Designing a nanobody against a HigA antidote protein

A tryptophan, with its broad, flat ring, sits in a helix of our target, a HigA family addiction module antidote protein from Burkholderiales. The surrounding site includes an aspartate, several methionines and a proline-rich loop. All structures and binding effects here are computed estimates that only experiments could confirm.

Target: MTPMHNPPHPGAVLSDWLEGLDGITITAFAAHLGVTRATLSRILNGHASITPDIAIRLEEALGASREMWCGMQMAYDLWIAAQKPRKRIEPLARPATAVKKEDTTGA

Starting nanobody: QVQLVESGGGLVRTGGSLRLSCAASGSISRILMTKWYRQAPGLQREWIATILEGGNTKYASSVEGRFTGSRENEETVYLYLNNLEPEDTAVYYCEVLIYPTYRFYWGQGTQVTVSS

Structure prediction before any mutation:
Amino acid sequence: MTPMHNPPHPGAVLSDWLEGLDGITITAFAAHLGVTRATLSRILNGHASITPDIAIRLEEALGASREMWCGMQMAYDLWIAAQKPRKRIEPLARPATAVKKEDTTGA
Amino acid sequence: QVQLVESGGGLVRTGGSLRLSCAASGSISRILMTKWYRQAPGLQREWIATILEGGNTKYASSVEGRFTGSRENEETVYLYLNNLEPEDTAVYYCEVLIYPTYRFYWGQGTQVTVSS
């Protein structure tokens, strides 16, 4: 098998995990999480993002950390965005002098 | 630059035990999720276990009660194979989700052979 390079949508990872929980339906799991079936279904199908609120709920329900869920979502979103054609953005020129900062007027 | 190394396979008699390991290397690597699979000759690859960050585990019914997954540390996960039977003969693979890339990587496989 060849290594996989693309970050998965976290919904695919969640869907894979749920397949091993015999008997639980999308409807029942959505109710357990306190979200609508439609919300959960869109996440599982890759049509909606895992939000931080959902990530917290998933940590409570499944034990995998909110940082794992959010990190996977961020990695997927970045990979998707990077596949689009983009114009190069020039780096800003570095200041020739010391860092600017906001002064308070003093004596 | 993430590298995965599976090890711990070998030849063992029926009823024996083995410990497989899946280890990530690189500058800074943390395993977030490990999935174990096996593939016997002539058969399709079979999922057998998942170990999440935080220690939650899930097993296929064919191995539940005999195999135990555990996280040794941030870079290494073990799969303990107990009460092995000839049907457990296969190449065992790990697929891991790695911080900071948040990508899945496959190991090369380690052979487990169980003799009568």

Numbering runs sequentially along each chain rather than by an antibody scheme. Changed residues are always the nanobody's, and the partners they touch are the target's. Each design is compared with its parent, the best design so far.

What does histidine do in place of Leu52, a CDR2 residue resting on the target's Trp17? Prediction: computed binding goes down. No reliable pose emerges, perhaps because a rigid, polar ring fits poorly beside the tryptophan.

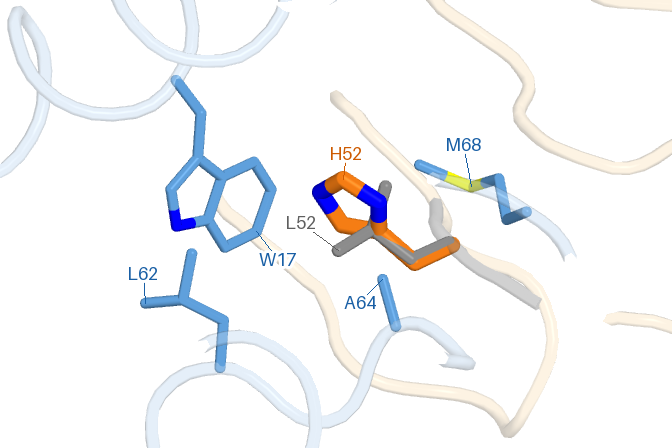
Histidine in place of Leu52, overlaid on the parent's pose near Trp17 and Leu62, with the old side chain gray, the new orange and the target blue. Each close-up shows one of several predicted models, with close polar atoms joined by dashes; the text goes by what most predictions agree on, which may be fewer bonds.

What about asparagine in place of Leu32 (CDR1) and tyrosine in place of Leu97 (CDR3)? These leucines touch Met68 and Met72, respectively. Prediction: the effect is negative, and the pose is uncertain. Either change could disturb the greasy contact with the methionines.

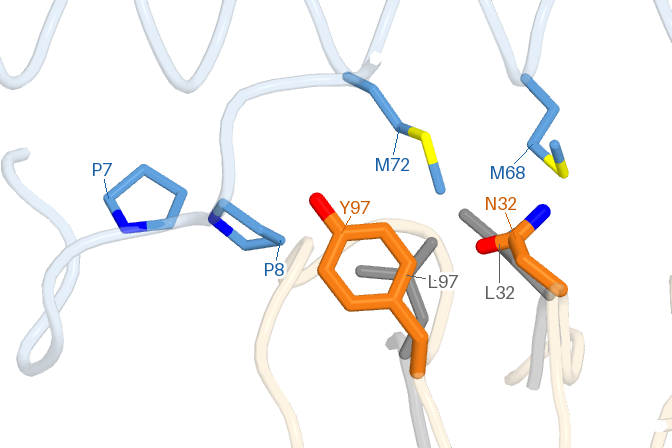
Asparagine at 32 and tyrosine at 97, near the target's Met68 and Met72.

How does tryptophan fare in place of Phe104, which lies against Pro8 and Val13 from CDR3? Prediction: computed binding holds about level, so the parent stays. The larger ring only grazes Pro8 and Asp16, and new CDR2 contacts may offset those lost by the nanobody's Arg103.

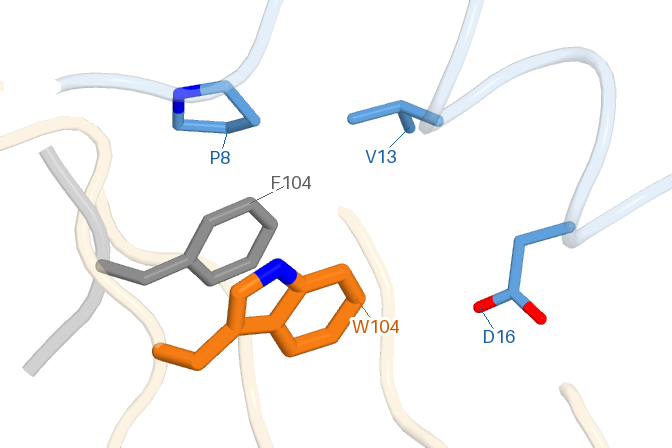
Tryptophan in place of Phe104, near the target's Pro8, Val13 and Asp16.

What follows from histidine in place of Thr50, lysine in place of Arg103 and glutamate in place of Phe104? Thr50 touches Trp17, Arg103 meets Pro7 and hydrogen-bonds to the His5 backbone, and Phe104 covers Pro8 and Val13. Prediction: computed binding goes down, with no dependable pose. A charge facing that nonpolar patch is one possible cause.

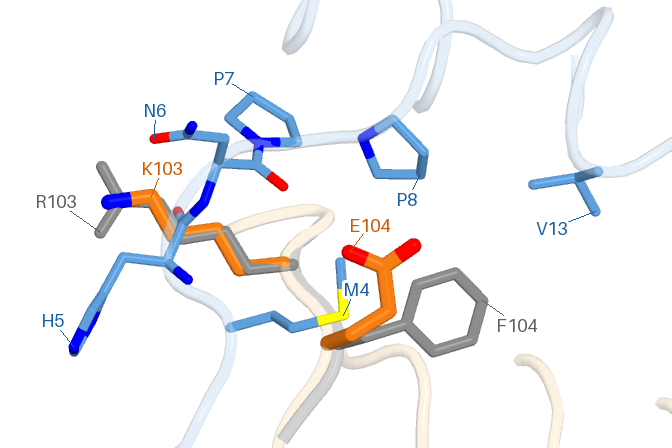
Lysine at 103 and glutamate at 104, overlaid on the parent's pose near the target's His5, Pro7, Pro8 and Val13.

How does asparagine do in place of Tyr102, whose ring lies on Gly71, Met72 and Ala75 from CDR3? Prediction: the effect is negative, and the complex cannot be placed with confidence. A small amide probably cannot cover this flat helical face.

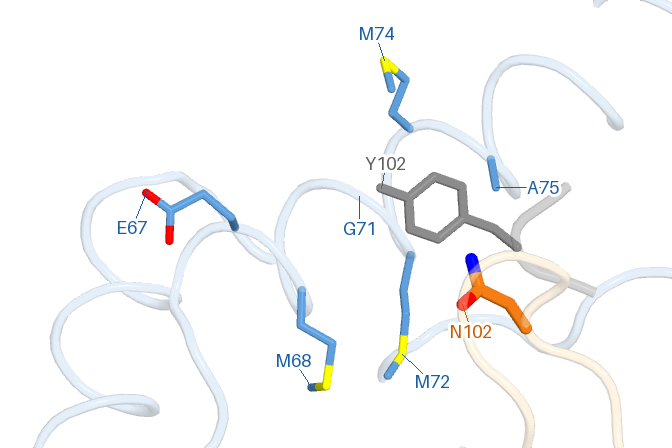
Asparagine in place of Tyr102, near the target's Gly71, Met72 and Ala75.

And tryptophan in place of Tyr102, against the same residues? Prediction: computed binding is essentially unchanged, and the parent stays. Tryptophan keeps those contacts and adds Met68, while the nanobody's Arg103 loses Pro7. Either aromatic ring seems to serve.

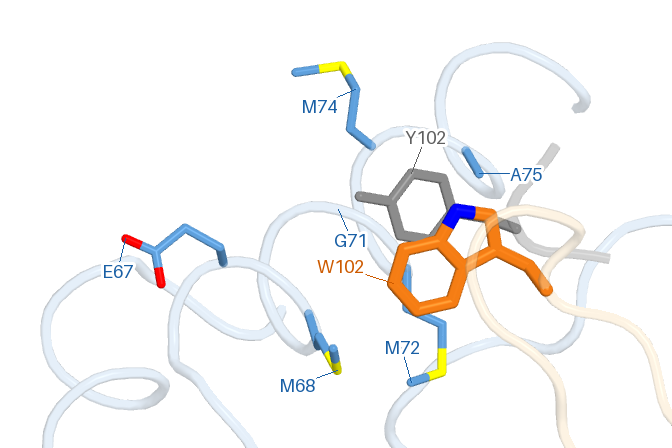
Tryptophan in place of Tyr102, near the target's Met68, Gly71, Met72 and Ala75.

What happens with proline in place of Tyr102, on that helix, plus serine in place of Asn56, which hydrogen-bonds to the Leu62 backbone? Prediction: computed binding goes down sharply, leaving no trustworthy pose. Proline removes the aromatic face and may distort CDR3, though serine could contribute too.

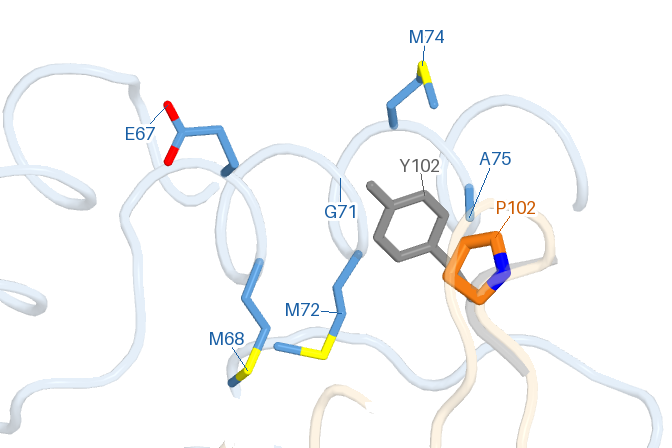
Proline in place of Tyr102, overlaid on the parent's pose near the target's Gly71, Met72 and Ala75.

What about asparagine in place of Lys58 and valine in place of Arg103? Lys58, in CDR2, bonds to the Asp16 and Trp17 backbones and touches Gly20, while Arg103 meets His5 and Pro7. Prediction: the effect is positive, and this becomes the parent.

Asn58 keeps the Trp17 bond and adds Leu21, Val103 still touches His5 and Pro7, and the nanobody's Trp47 reaches Gly20. Shorter, uncharged side chains may settle more easily, but neither change can be credited alone.

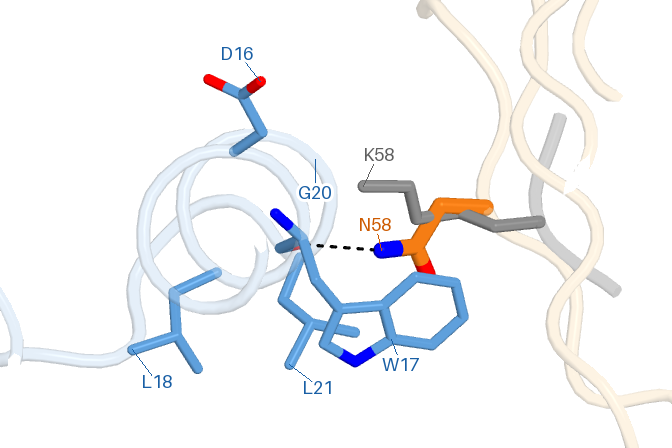
Asparagine in place of Lys58, near the target's Asp16, Trp17, Gly20 and Leu21.

How does histidine fare in place of Phe104, over Pro8 and Val13? Prediction: computed binding goes down. Histidine merely brushes Pro8, and the nanobody's Val103 loses Pro7, suggesting that this patch prefers a larger, less polar ring.

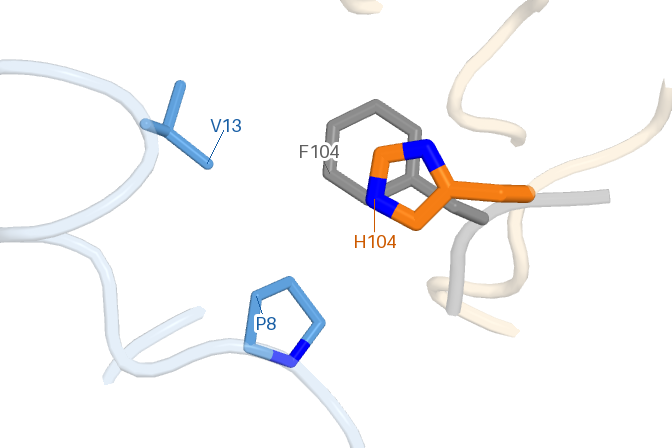
Histidine in place of Phe104, near the target's Pro8 and Val13.

What does aspartate do in place of Glu53, a CDR2 residue bonded to both the backbone and side chain of Ser65? Prediction: the effect is neutral, and the change is not kept. The shorter acid preserves both hydrogen bonds and touches Met68, so length seems to matter little.

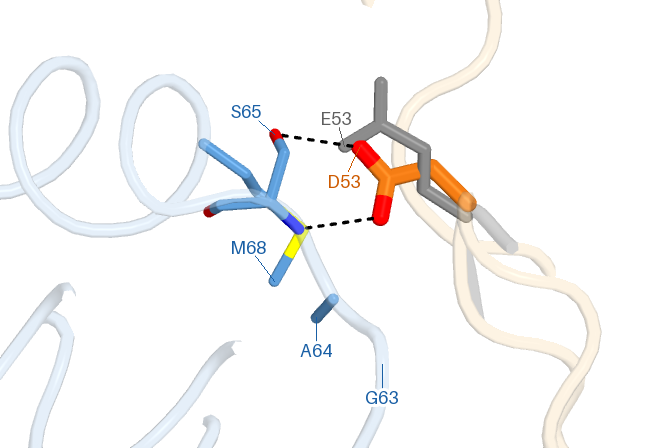
Aspartate in place of Glu53, near the target's Ser65 and Met68.

What about leucine in place of Met33, which reaches from CDR1 to Val13? Prediction: computed binding goes up, giving a new parent. Leucine hardly meets Val13, but the nanobody's Glu53 gains Met68 and its Leu97 gains Pro8. The benefit may be indirect, with neighbors seating better.

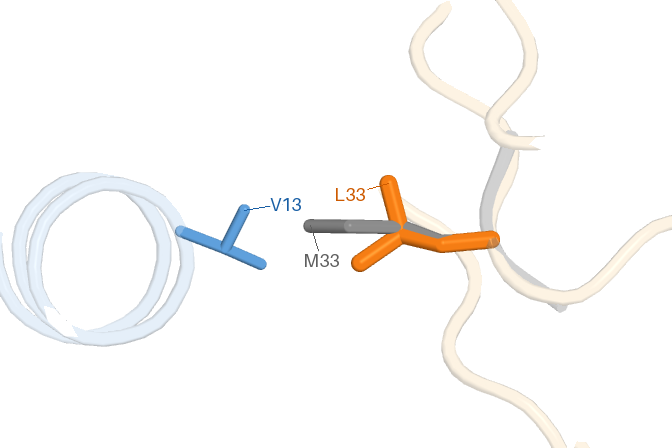
Leucine in place of Met33, near the target's Val13.

What comes of aspartate in place of Asn58, isoleucine in place of Phe104 and glycine in place of Tyr105? Asn58 meets Trp17, Gly20 and Leu21, Phe104 covers Pro8 and Val13, and Tyr105 skims Met1 and Met4. Prediction: the effect is strongly negative, with no reliable pose. Losing two CDR3 rings could be responsible, as could an acid near the target's Asp16.

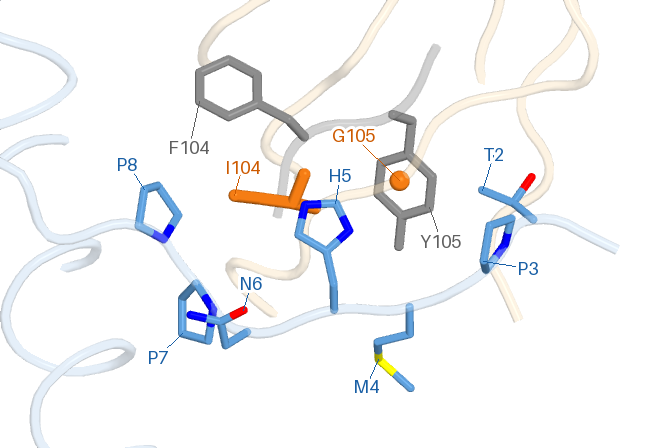
Isoleucine at 104 and glycine at 105, near the target's Met4, Pro7 and Pro8.

How about tryptophan in place of Thr50, valine in place of Leu52 and tyrosine in place of Thr101? Thr50 and Leu52 touch Trp17, Leu52 also meets Ala64, and Thr101 grazes Pro7. Prediction: computed binding goes down.

Trp50 spreads over Val13, Asp16 and Trp17, Val52 adds Gly63, and Tyr101 only brushes Ala75. However, the nanobody's Glu53 loses its bonds to Ser65, perhaps because the added bulk shifts CDR2.

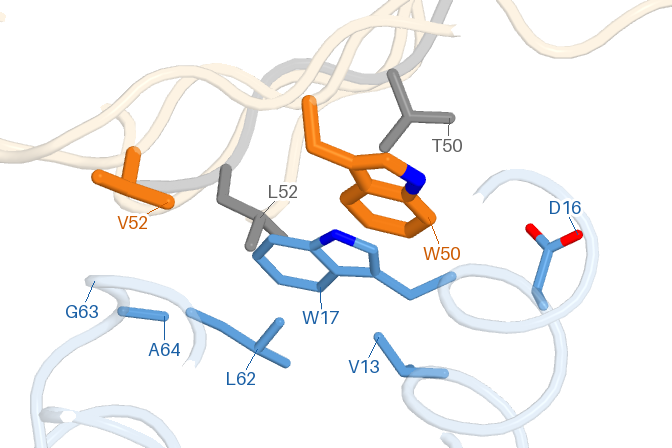
Tryptophan at 50 and valine at 52, near the target's Val13, Trp17 and Ala64.

What happens with lysine back in place of Asn58, beside Trp17, Gly20 and Leu21, and phenylalanine in place of Val103, now against Met4, Asn6 and Pro7? Prediction: computed binding goes down steeply. Lysine matches asparagine's contacts, but Phe103 keeps only Pro7 and the nanobody's Leu97 loses Pro8. The ring may be too bulky, although lysine's share is unknown.

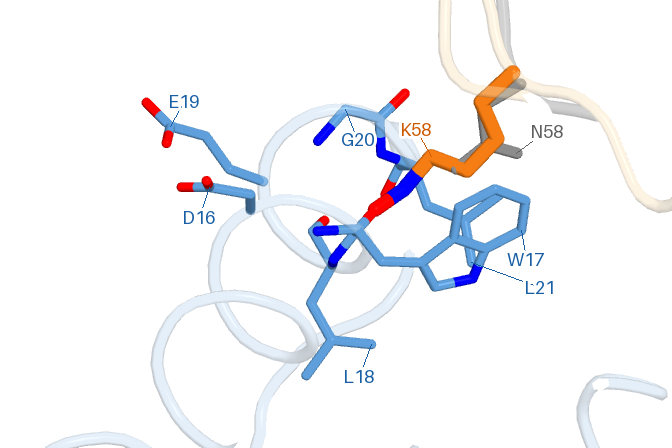
Lysine in place of Asn58, near the target's Trp17, Gly20 and Leu21.

What about serine in place of Leu52, aspartate in place of Glu53 and leucine in place of Gly54? Leu52 touches Trp17 and Ala64, Glu53 bonds to Ser65, and Gly54 skims Gly63. Prediction: the effect is positive, and all three changes carry forward.

Ser52 hydrogen-bonds to the Gly63 backbone, Asp53 holds Ser65, and Leu54 covers Glu59, Gly63 and Ser65. At Trp17, the nanobody's Leu33 gains contact and its Asn58 now bonds to the side chain. Aspartate alone was neutral earlier, so the gain plausibly involves serine, leucine or the combination.

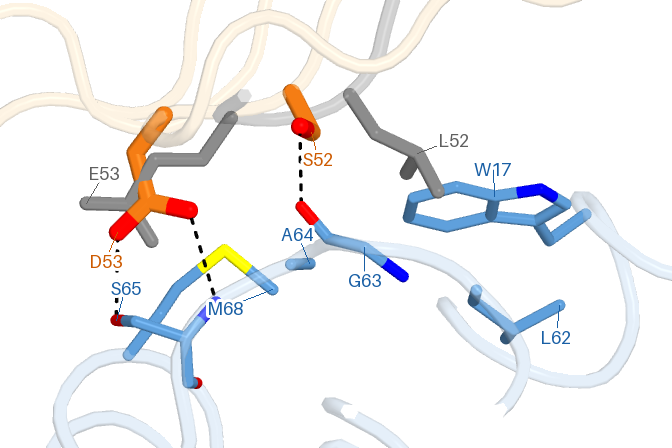
Serine at 52 and aspartate at 53, near the target's Gly63, Ala64 and Ser65.

How do asparagine in place of Leu54 and arginine in place of Val103 fare? Leu54 covers Glu59, Gly63 and Ser65, and Val103 meets Met4, Asn6 and Pro7. Prediction: computed binding goes down. Asn54 bonds to the Gly63 backbone but loses Glu59, and Arg103 loses Met4. The new bond may not repay the lost packing.

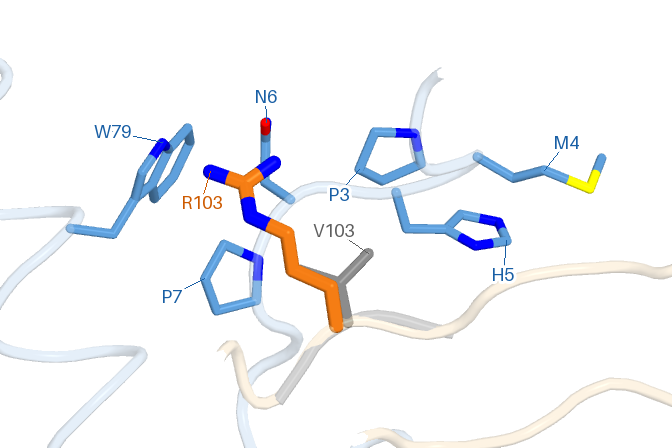
Arginine in place of Val103, near the target's Met4, Asn6 and Pro7.

What does histidine do in place of Asp53, the hydrogen-bond partner of Ser65? Prediction: the effect is strongly negative. Histidine finds no lasting contact with the target. Both acids could engage the serine's backbone and hydroxyl together, which the ring apparently cannot.

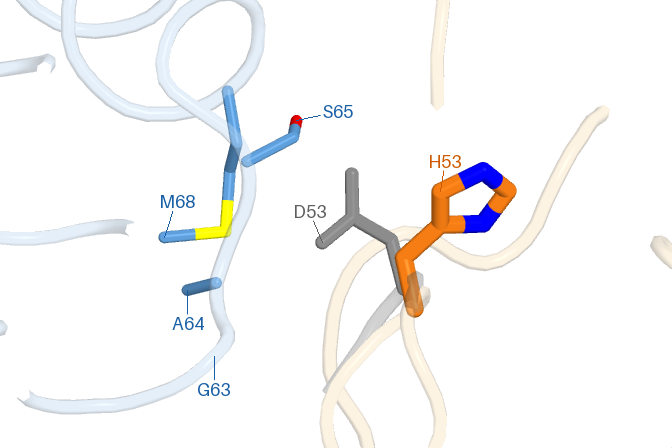
Histidine in place of Asp53, near the target's Ala64 and Ser65.

What about histidine in place of Leu33, which now rests on Trp17? Prediction: computed binding goes down. Histidine touches Val13, Trp17 and Met68, but the nanobody's Asn58 trades its Trp17 bond for one to the Gly20 backbone. Burying a polar ring among nonpolar residues may cost more than the extra contact returns.

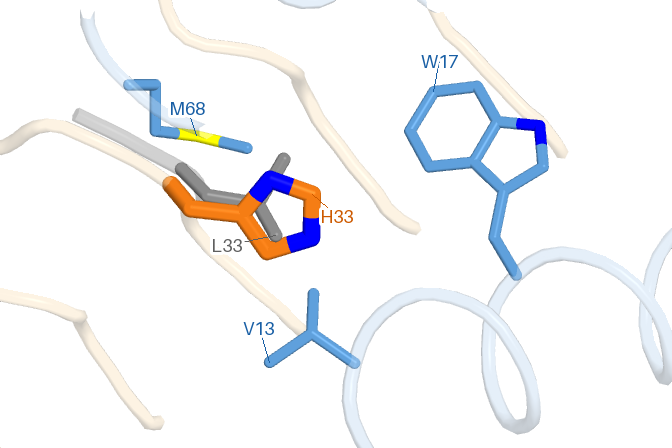
Histidine in place of Leu33, near the target's Val13, Trp17 and Met68.

The best design carries Leu33, Ser52, Asp53, Leu54, Asn58 and Val103. Its computed binding is far above that of the start, and its interface is confidently modelled.

Final nanobody: QVQLVESGGGLVRTGGSLRLSCAASGSISRILLTKWYRQAPGLQREWIATISDLGNTNYASSVEGRFTGSRENEETVYLYLNNLEPEDTAVYYCEVLIYPTYVFYWGQGTQVTVSS

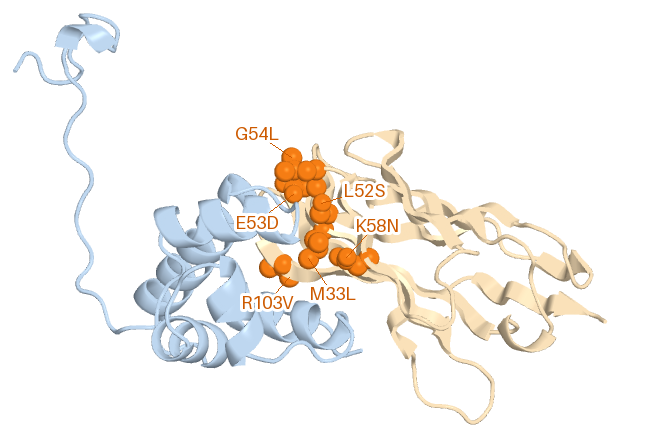
The final complex, with the target pale blue, the nanobody pale orange and the changed side chains as orange spheres.

So what does this target want? Around its Trp17, the predictions favor modest side chains: leucine at nanobody position 33, threonine at 50 and asparagine at 58. Along its Gly63 to Ser65 stretch, they favor an acid at 53, flanked by serine at 52 and leucine at 54, though those two were only introduced together. The nanobody's Lys35, never varied, forms a salt bridge with the target's Asp16.

Elsewhere, the predictions favor nonpolar cover: leucines at 32 and 97 against the methionines, tyrosine or tryptophan at 102 on the helix, and valine at 103 with a large aromatic at 104 along the proline-rich loop. They argue against histidine at 33, 52, 53 or 104, against giving up the ring at 102, and against any change that breaks the hydrogen bonds to the target's Ser65.